The binder covered a largely helical surface of FtsE, a cell division ATP-binding protein from the Terrabacteria group, where nonpolar side chains lay among charged ones, beside a strand and several loop residues.

Target sequence: MIHLKNVSKTYKNGVHALRNIDLQIEDGEFVYVIGPTGSGKSTLIKLLDGEEVPNEGQVIVNDINVGKLRHSRVPVYRRNIGVVFQDFRLLPKMTVFENIAFALEILAMGKIEIRRRVREVLDLVDLRDKAKAFPSELSGGQQQRATIGRAIANHPKVLIADEPTGNLDPEKSKEIVELLEKINEVENTTIVMVTHDSDLVNTYKKRTIALEEGCIVSDLMEGGYLKHD

The binder was a nanobody, which began as: QLQLVESGGGLVQAGGSLRLSCTASGRPILAGWFRQGPGKEREFVALIIWAAGTTYYADSVKGRFTISRDNAKNTLYLQMNSLKSEDTAVYYCAANASIYLLGDEFQYWGKGTRVTVSS

The predicted pose of the binder on its target:
């Protein structure tokens, strides 16, 4: 469960990135977060992944008050959430298999268990035939599938996807959203997807949270996305 | 912020051995060694996944160099054996504290320690 209680974030340069955010996302939800550039979406992600600390309020993820974590504990917290970015942040010296295994190796999991889980993930993300390939040998869509695979390898309760389709063509973007839907159903993972792609939001309807100037301006159970220019 | 301080560089004869150390101000999740020889670009040497101890090596150093770490001291090591003149370089310690990697880039870098292998 994700719970923001009265959260505000103001950066040192005076930017009021988030203002009095109250938000609760239940276990197993798949929600979109939308809004224009500068609306606070990136700050929301950074609060959830522990990169930033709120000035006011509480950020609670899986019963952890993330804003009160000691700096030395933030990496431990991050190992138990999944995060996917628009740029494909794969380790270029490691194969697809090794990139996914990395998420389990940082937990010192046993080798037999790692191999079993990585094979499950490769099937789930449809990369079984690419296990020995390096990132440079993959299409952009395949790289994002590998990144998603790494992000879910440890069975995180929460997956944060920051513009996961932003570098993909429309057909591949649909495939990534469908993969995220499959993960949500099969693994019961709570998914928060930050996106500006109105066609995806309108096609694959979910609870939609709209941010504007650091505030939640709507929270609709089957929201749509109106284009903003 | 993760601070990294290398030590152990120096002058050594070809065929000799040298051990580099890198003390980190906190526990990394991924750490490694890079080097930059005279007139060359910085190149990968070795990498270790901190918790598991899994290691990766550049082909040019396999069988001669060993990367390791000490969890209690947050210290990364590079044992360099059978040194060759082409191993002469400034050796850099690098680390990430976050799974969120940006390709070849590491978040934190040391200032480097010089290794000179004389023939």

All structures and effects on binding described here came from computation, and none was measured. Residues are numbered sequentially along each chain, not by an antibody scheme. Each variant was made from, and compared with, the current lead, initially the starting design.

## Leu30→Glu + Tyr56→Trp

Binder Leu30 rested against target Leu91 and Phe102, and binder Tyr56 against target Met94 and Glu98. With both replaced, the modelled interface deteriorated sharply. The variant could not be placed reliably on the target. A charge beside nonpolar residues may have been costly, although the larger ring could also have contributed.

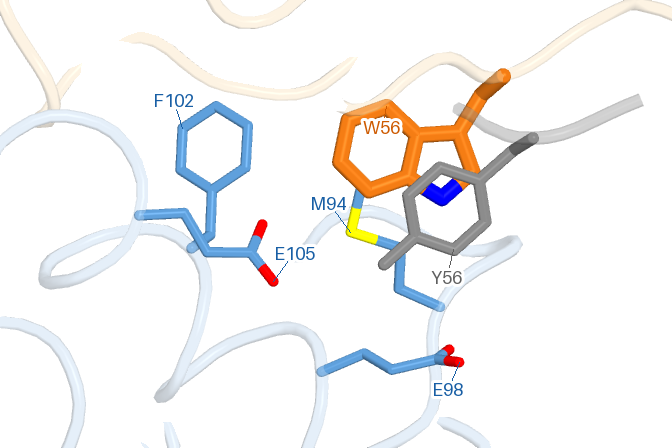
Tyr56→Trp, with the old side chain gray, the new one orange, and target Met94, Glu98, Phe102 and Glu105 blue. Each close-up shows one of several predicted models, with close polar atoms joined by dashes; a bond that most other predictions lack is treated as absent in the text.

## Leu30→Ile + Ile99→Phe + Tyr100→Leu

Binder Leu30 and Ile99 shared target Phe102, while binder Tyr100 lay against target Asp49, Arg78, Val83 and Phe85. The combination was computed to be unfavorable. No dependable binding arrangement emerged. All three replacements were hydrophobic, suggesting that shape mattered too.

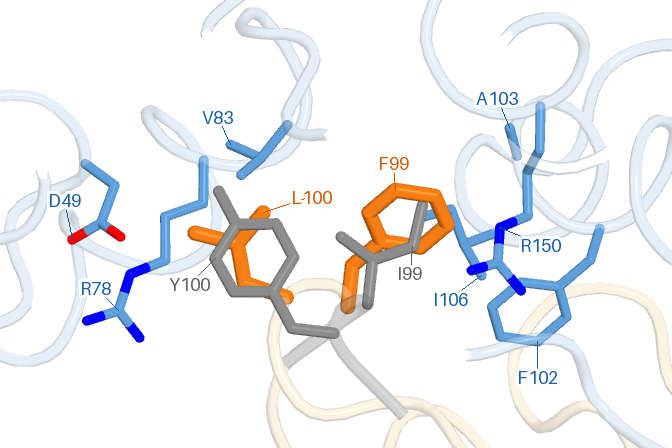
Tyr100→Leu and Ile99→Phe, with target residues including Arg78, Val83 and Phe102.

## Ala51→Ser

The methyl group of binder Ala51 touched target Ile106. Serine made the nanobody less likely to bind, by the model. Its contacts were uncertain, but a hydroxyl may have been poorly suited to that nonpolar neighbor.

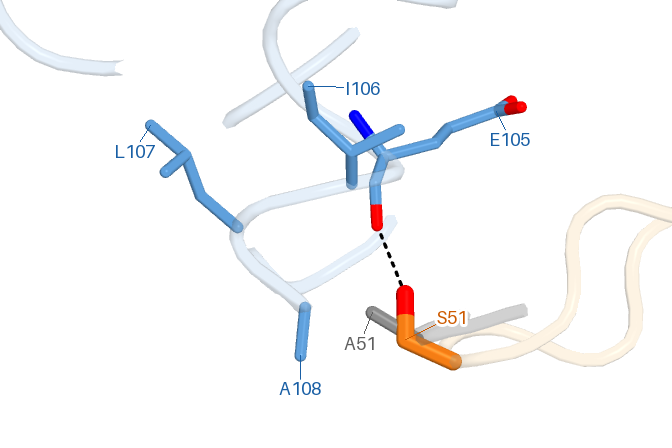
Ala51→Ser beside target Glu105, Ile106, Leu107 and Ala108.

## Gly103→Gln

Binder Gly103 only grazed target Leu90 and Pro92. Glutamine was expected to hurt considerably. The model found no convincing placement, perhaps because the loop needed glycine's small size or backbone freedom.

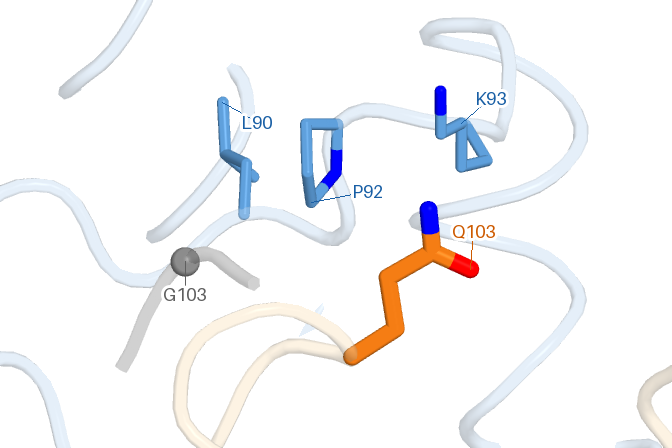
Gly103→Gln, laid onto the earlier design's pose, near target Leu90, Pro92 and Lys93.

## Leu30→Tyr + Ile49→Leu + Tyr100→Asp

Binder Leu30 and Ile49 both met target Phe102, and binder Tyr100 reached the target strand bearing Val83 and Phe85. This variant was far less likely to bind, by the model. Its position was unresolved. Burying aspartate against the nonpolar strand was one plausible penalty, inseparable from the other substitutions.

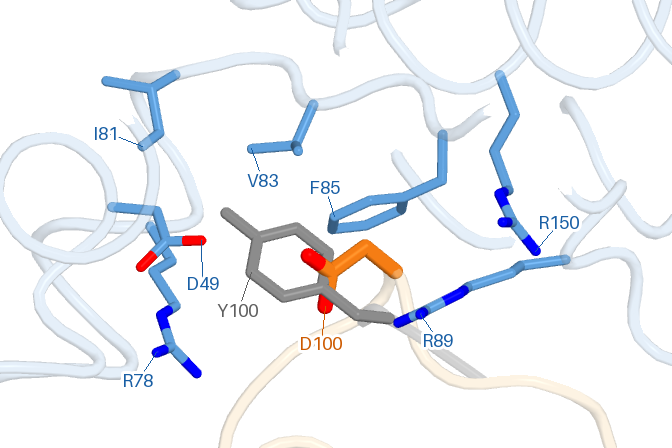
Tyr100→Asp among target residues including Asp49, Arg78, Val83 and Phe85.

## Ala52→Pro + Ser98→Asn

Binder Ala52 sat against target Glu105, while binder Ser98 brushed target Arg78. The modelled interface deteriorated. Proline might have distorted its loop, but no trustworthy contacts were available to explain the result.

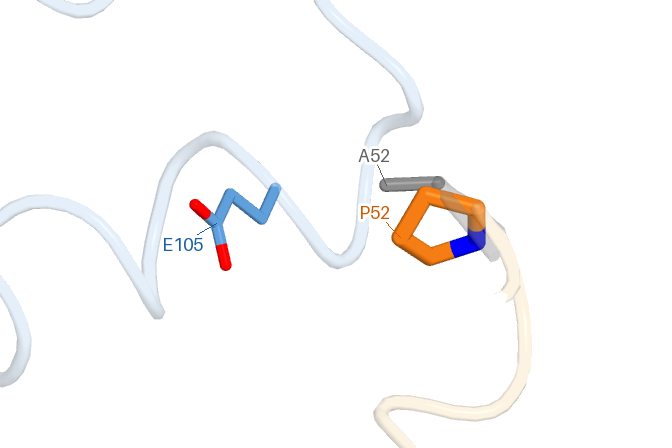
Ala52→Pro next to target Glu105.

## Ile29→Val + Ala97→Met

Binder Ile29 contacted target Phe102, and binder Ala97 just reached target Pro75. The pair was expected to hurt, leaving the starting design as the current lead. With the complex poorly defined, either lost nonpolar surface or crowding by methionine remained possible.

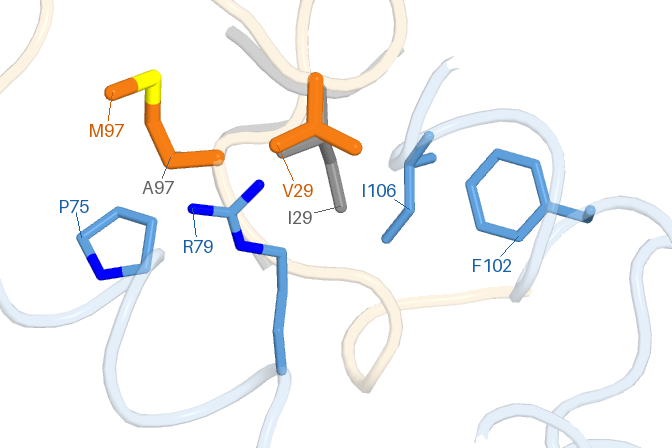
Ile29→Val and Ala97→Met, with target Pro75, Arg79, Phe102 and Ile106.

## Tyr56→Phe + Ile99→Pro

Binder Tyr56 lay across target Met94 and Glu98, and binder Ile99 against target Phe102 and Ala103. The modelled interface improved, and this variant became the current lead.

Phe56 kept both partners, suggesting that the hydroxyl was dispensable. Pro99 gave up isoleucine's packing and only skimmed target Ile106, so the contacts did not explain the gain. Proline may have steadied a useful loop shape, but neither substitution was tested alone.

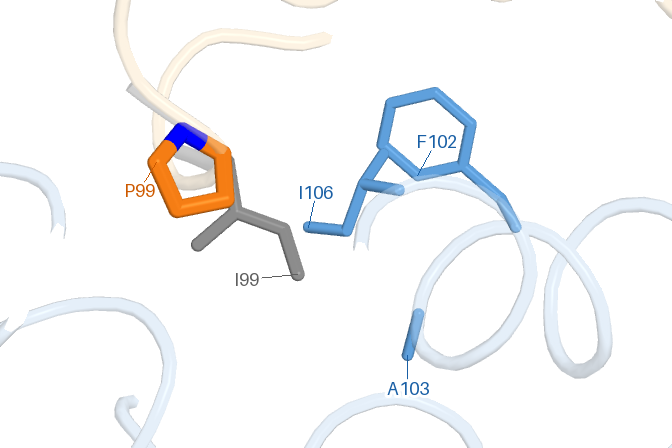
Ile99→Pro near target Phe102, Ala103 and Ile106.

## Ala97→Arg + Ser98→Asp + Leu102→Pro

In the current lead, Ala97 had no consistent partner, Ser98 lightly touched target Arg78, and Leu102 leaned on target Leu91 and Phe102. Together the substitutions were computed to be favorable, and all three were carried forward.

Binder Asp98 packed against target Arg78 and formed a salt bridge with it. Binder Pro102 met target Arg89, while binder Arg97 grazed target Pro75. Elsewhere, binder Ile29 gained target Arg79, and binder Tyr100 lost target Asp49. Charge pairing was a plausible source of the gain, though its share could not be isolated.

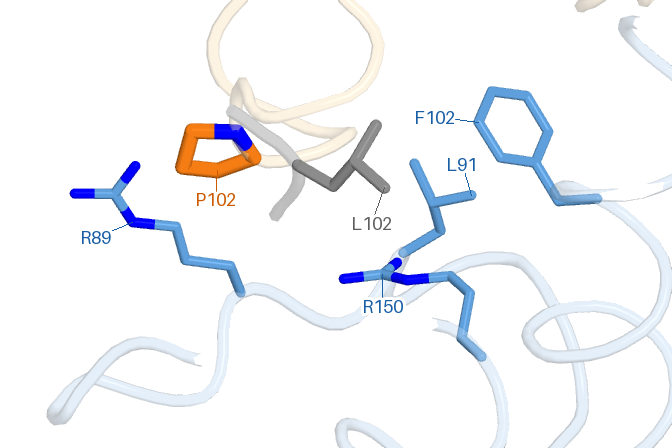
Leu102→Pro, with target Arg89, Leu91, Phe102 and Arg150.

## Tyr100→Val

Binder Tyr100 now hydrogen-bonded to the backbone of target Arg78 and packed against that residue, Val83 and Phe85. Valine made the design more likely to bind, by the model, and was retained.

Val100 kept those packing partners without the hydrogen bond. Neighboring Pro99 settled against target Pro75, Arg78 and Arg79, although binder Ile29 lost target Arg79 and binder Pro102 lost target Arg89. The compact, branched side chain probably let the loop sit closer to the target helix while still covering the nonpolar strand.

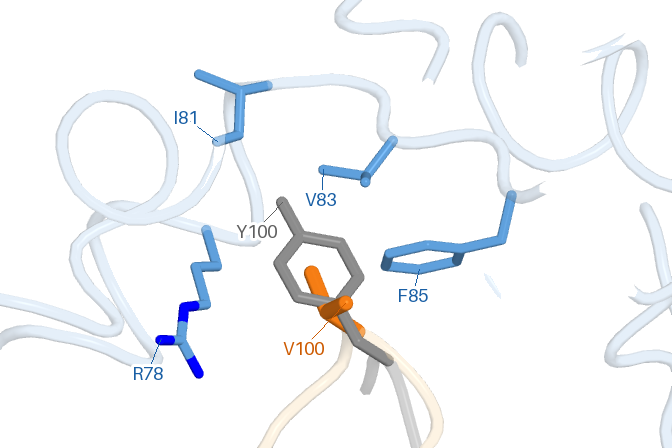
Tyr100→Val beside target Arg78, Ile81, Val83 and Phe85.

## Asn96→Ile + Pro99→Lys

Binder Asn96 made no lasting target contact, whereas Pro99 rested on target Pro75, Arg78 and Arg79. Replacing them was computed to be unfavorable.

Ile96 scarcely reached target Leu91. Lys99 formed a salt bridge with target Glu51 but brought positive charge near target Arg78, which lost its packing with binder Asp98 and Val100. Repulsion and lost fit may have outweighed the new bridge and the contacts gained elsewhere.

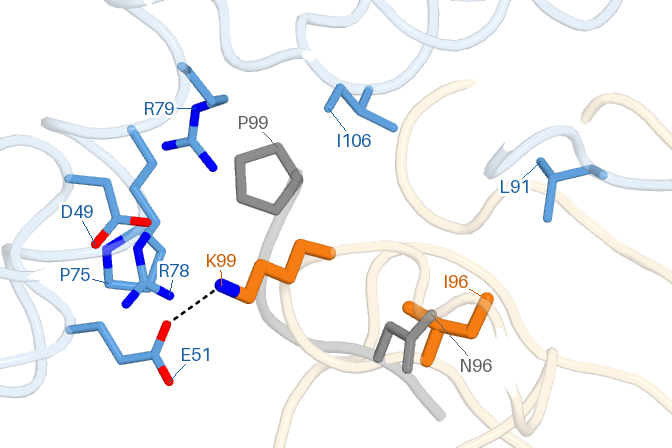
Pro99→Lys and Asn96→Ile, with target residues including Glu51, Arg78 and Leu91.

## Leu30→Asn

Binder Leu30 still lay against target Phe102. With asparagine, the modelled interface deteriorated severely. No reliable bound arrangement remained. Since the two side chains are similar in size, the likely cause was a polar amide replacing hydrocarbon against the aromatic ring.

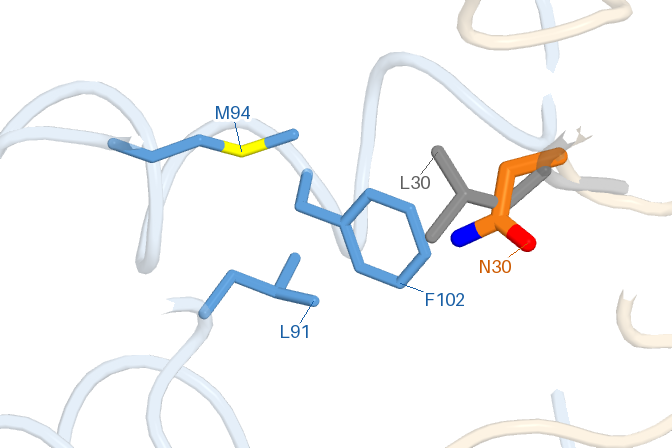
Leu30→Asn, laid onto the earlier design's pose, near target Leu91, Met94 and Phe102.

## Val100→Pro + Leu101→Val

Binder Val100 touched target Arg78, Val83 and Phe85. Binder Leu101 met target Leu91 and Phe102, and its backbone hydrogen-bonded to target Arg89. The double substitution was expected to hurt greatly.

Pro100 kept only target Phe85, Val101 preserved its packing but lost the hydrogen bond, and binder Pro99 left target Pro75 and Arg78. These losses suggested an altered loop backbone, for which either substitution could have been responsible.

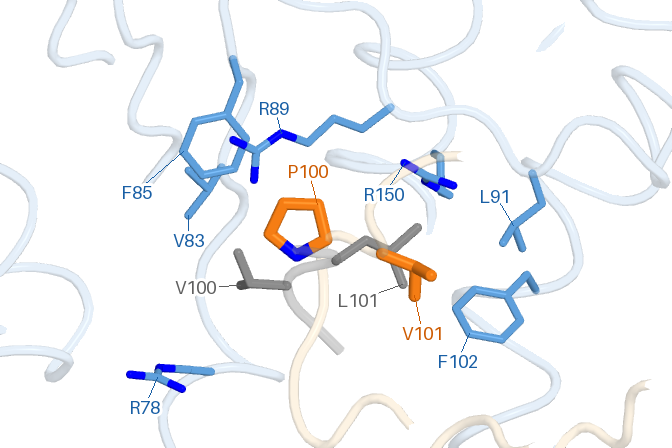
Val100→Pro and Leu101→Val, with target residues including Phe85, Arg89, Leu91 and Phe102.

## Phe56→Gln

The ring of binder Phe56 covered target Met94 and Glu98. Glutamine was computed to be strongly unfavorable. It made only glancing contact with target Lys93, Met94 and Glu98, and binder Ile49 lost target Ile106. A flexible polar chain apparently could not replace the ring's broad packing face.

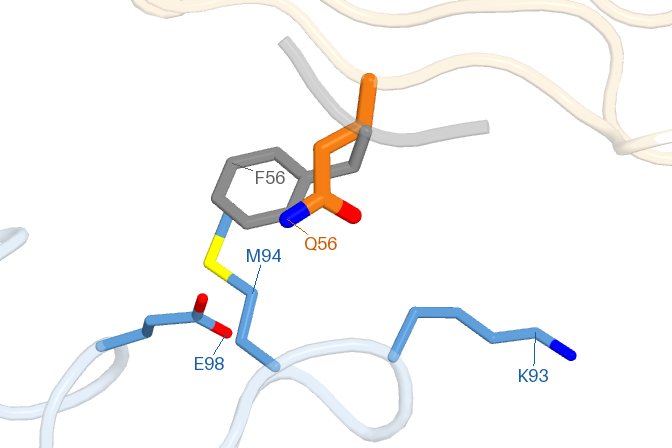
Phe56→Gln beside target Lys93, Met94 and Glu98.

## What the predictions favored

The best design was the lead established by Tyr100→Val: QLQLVESGGGLVQAGGSLRLSCTASGRPILAGWFRQGPGKEREFVALIIWAAGTTFYADSVKGRFTISRDNAKNTLYLQMNSLKSEDTAVYYCAANRDPVLPGDEFQYWGKGTRVTVSS

It carried Tyr56→Phe + Ala97→Arg + Ser98→Asp + Ile99→Pro + Tyr100→Val + Leu102→Pro. By the model, it was far more likely to bind than the starting design, although its interface was predicted with only moderate confidence.

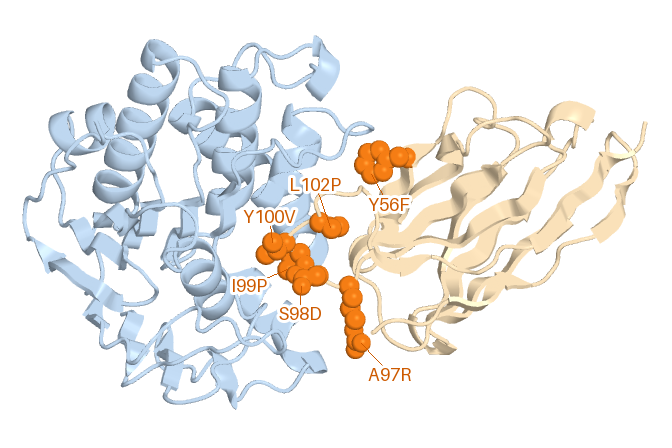
The whole final complex, with the target pale blue, the binder pale orange, and side chains that differ from the start as orange spheres.

The predictions favored nonpolar cover for target Phe102 and Ile106, supplied by binder Ile29, Leu30, Ile49, Ala51 and Leu101, with a phenyl ring at binder position 56 over target Met94 and Glu98. Hydrogen bonds accompanied this packing, from binder Thr54 to target Glu105 and from the backbone of binder Leu101 to target Arg89.

Around target Arg78, Val83 and Phe85, they favored a compact binder loop with aspartate at 98, proline at 99 and valine at 100, although only valine's benefit was shown separately.

They argued against the polar replacements tried at binder positions 30, 51 and 56, and against glutamine in place of binder Gly103. Less certainly, because other substitutions came with them, they also disfavored a positive charge at binder position 99 and aspartate or proline at 100.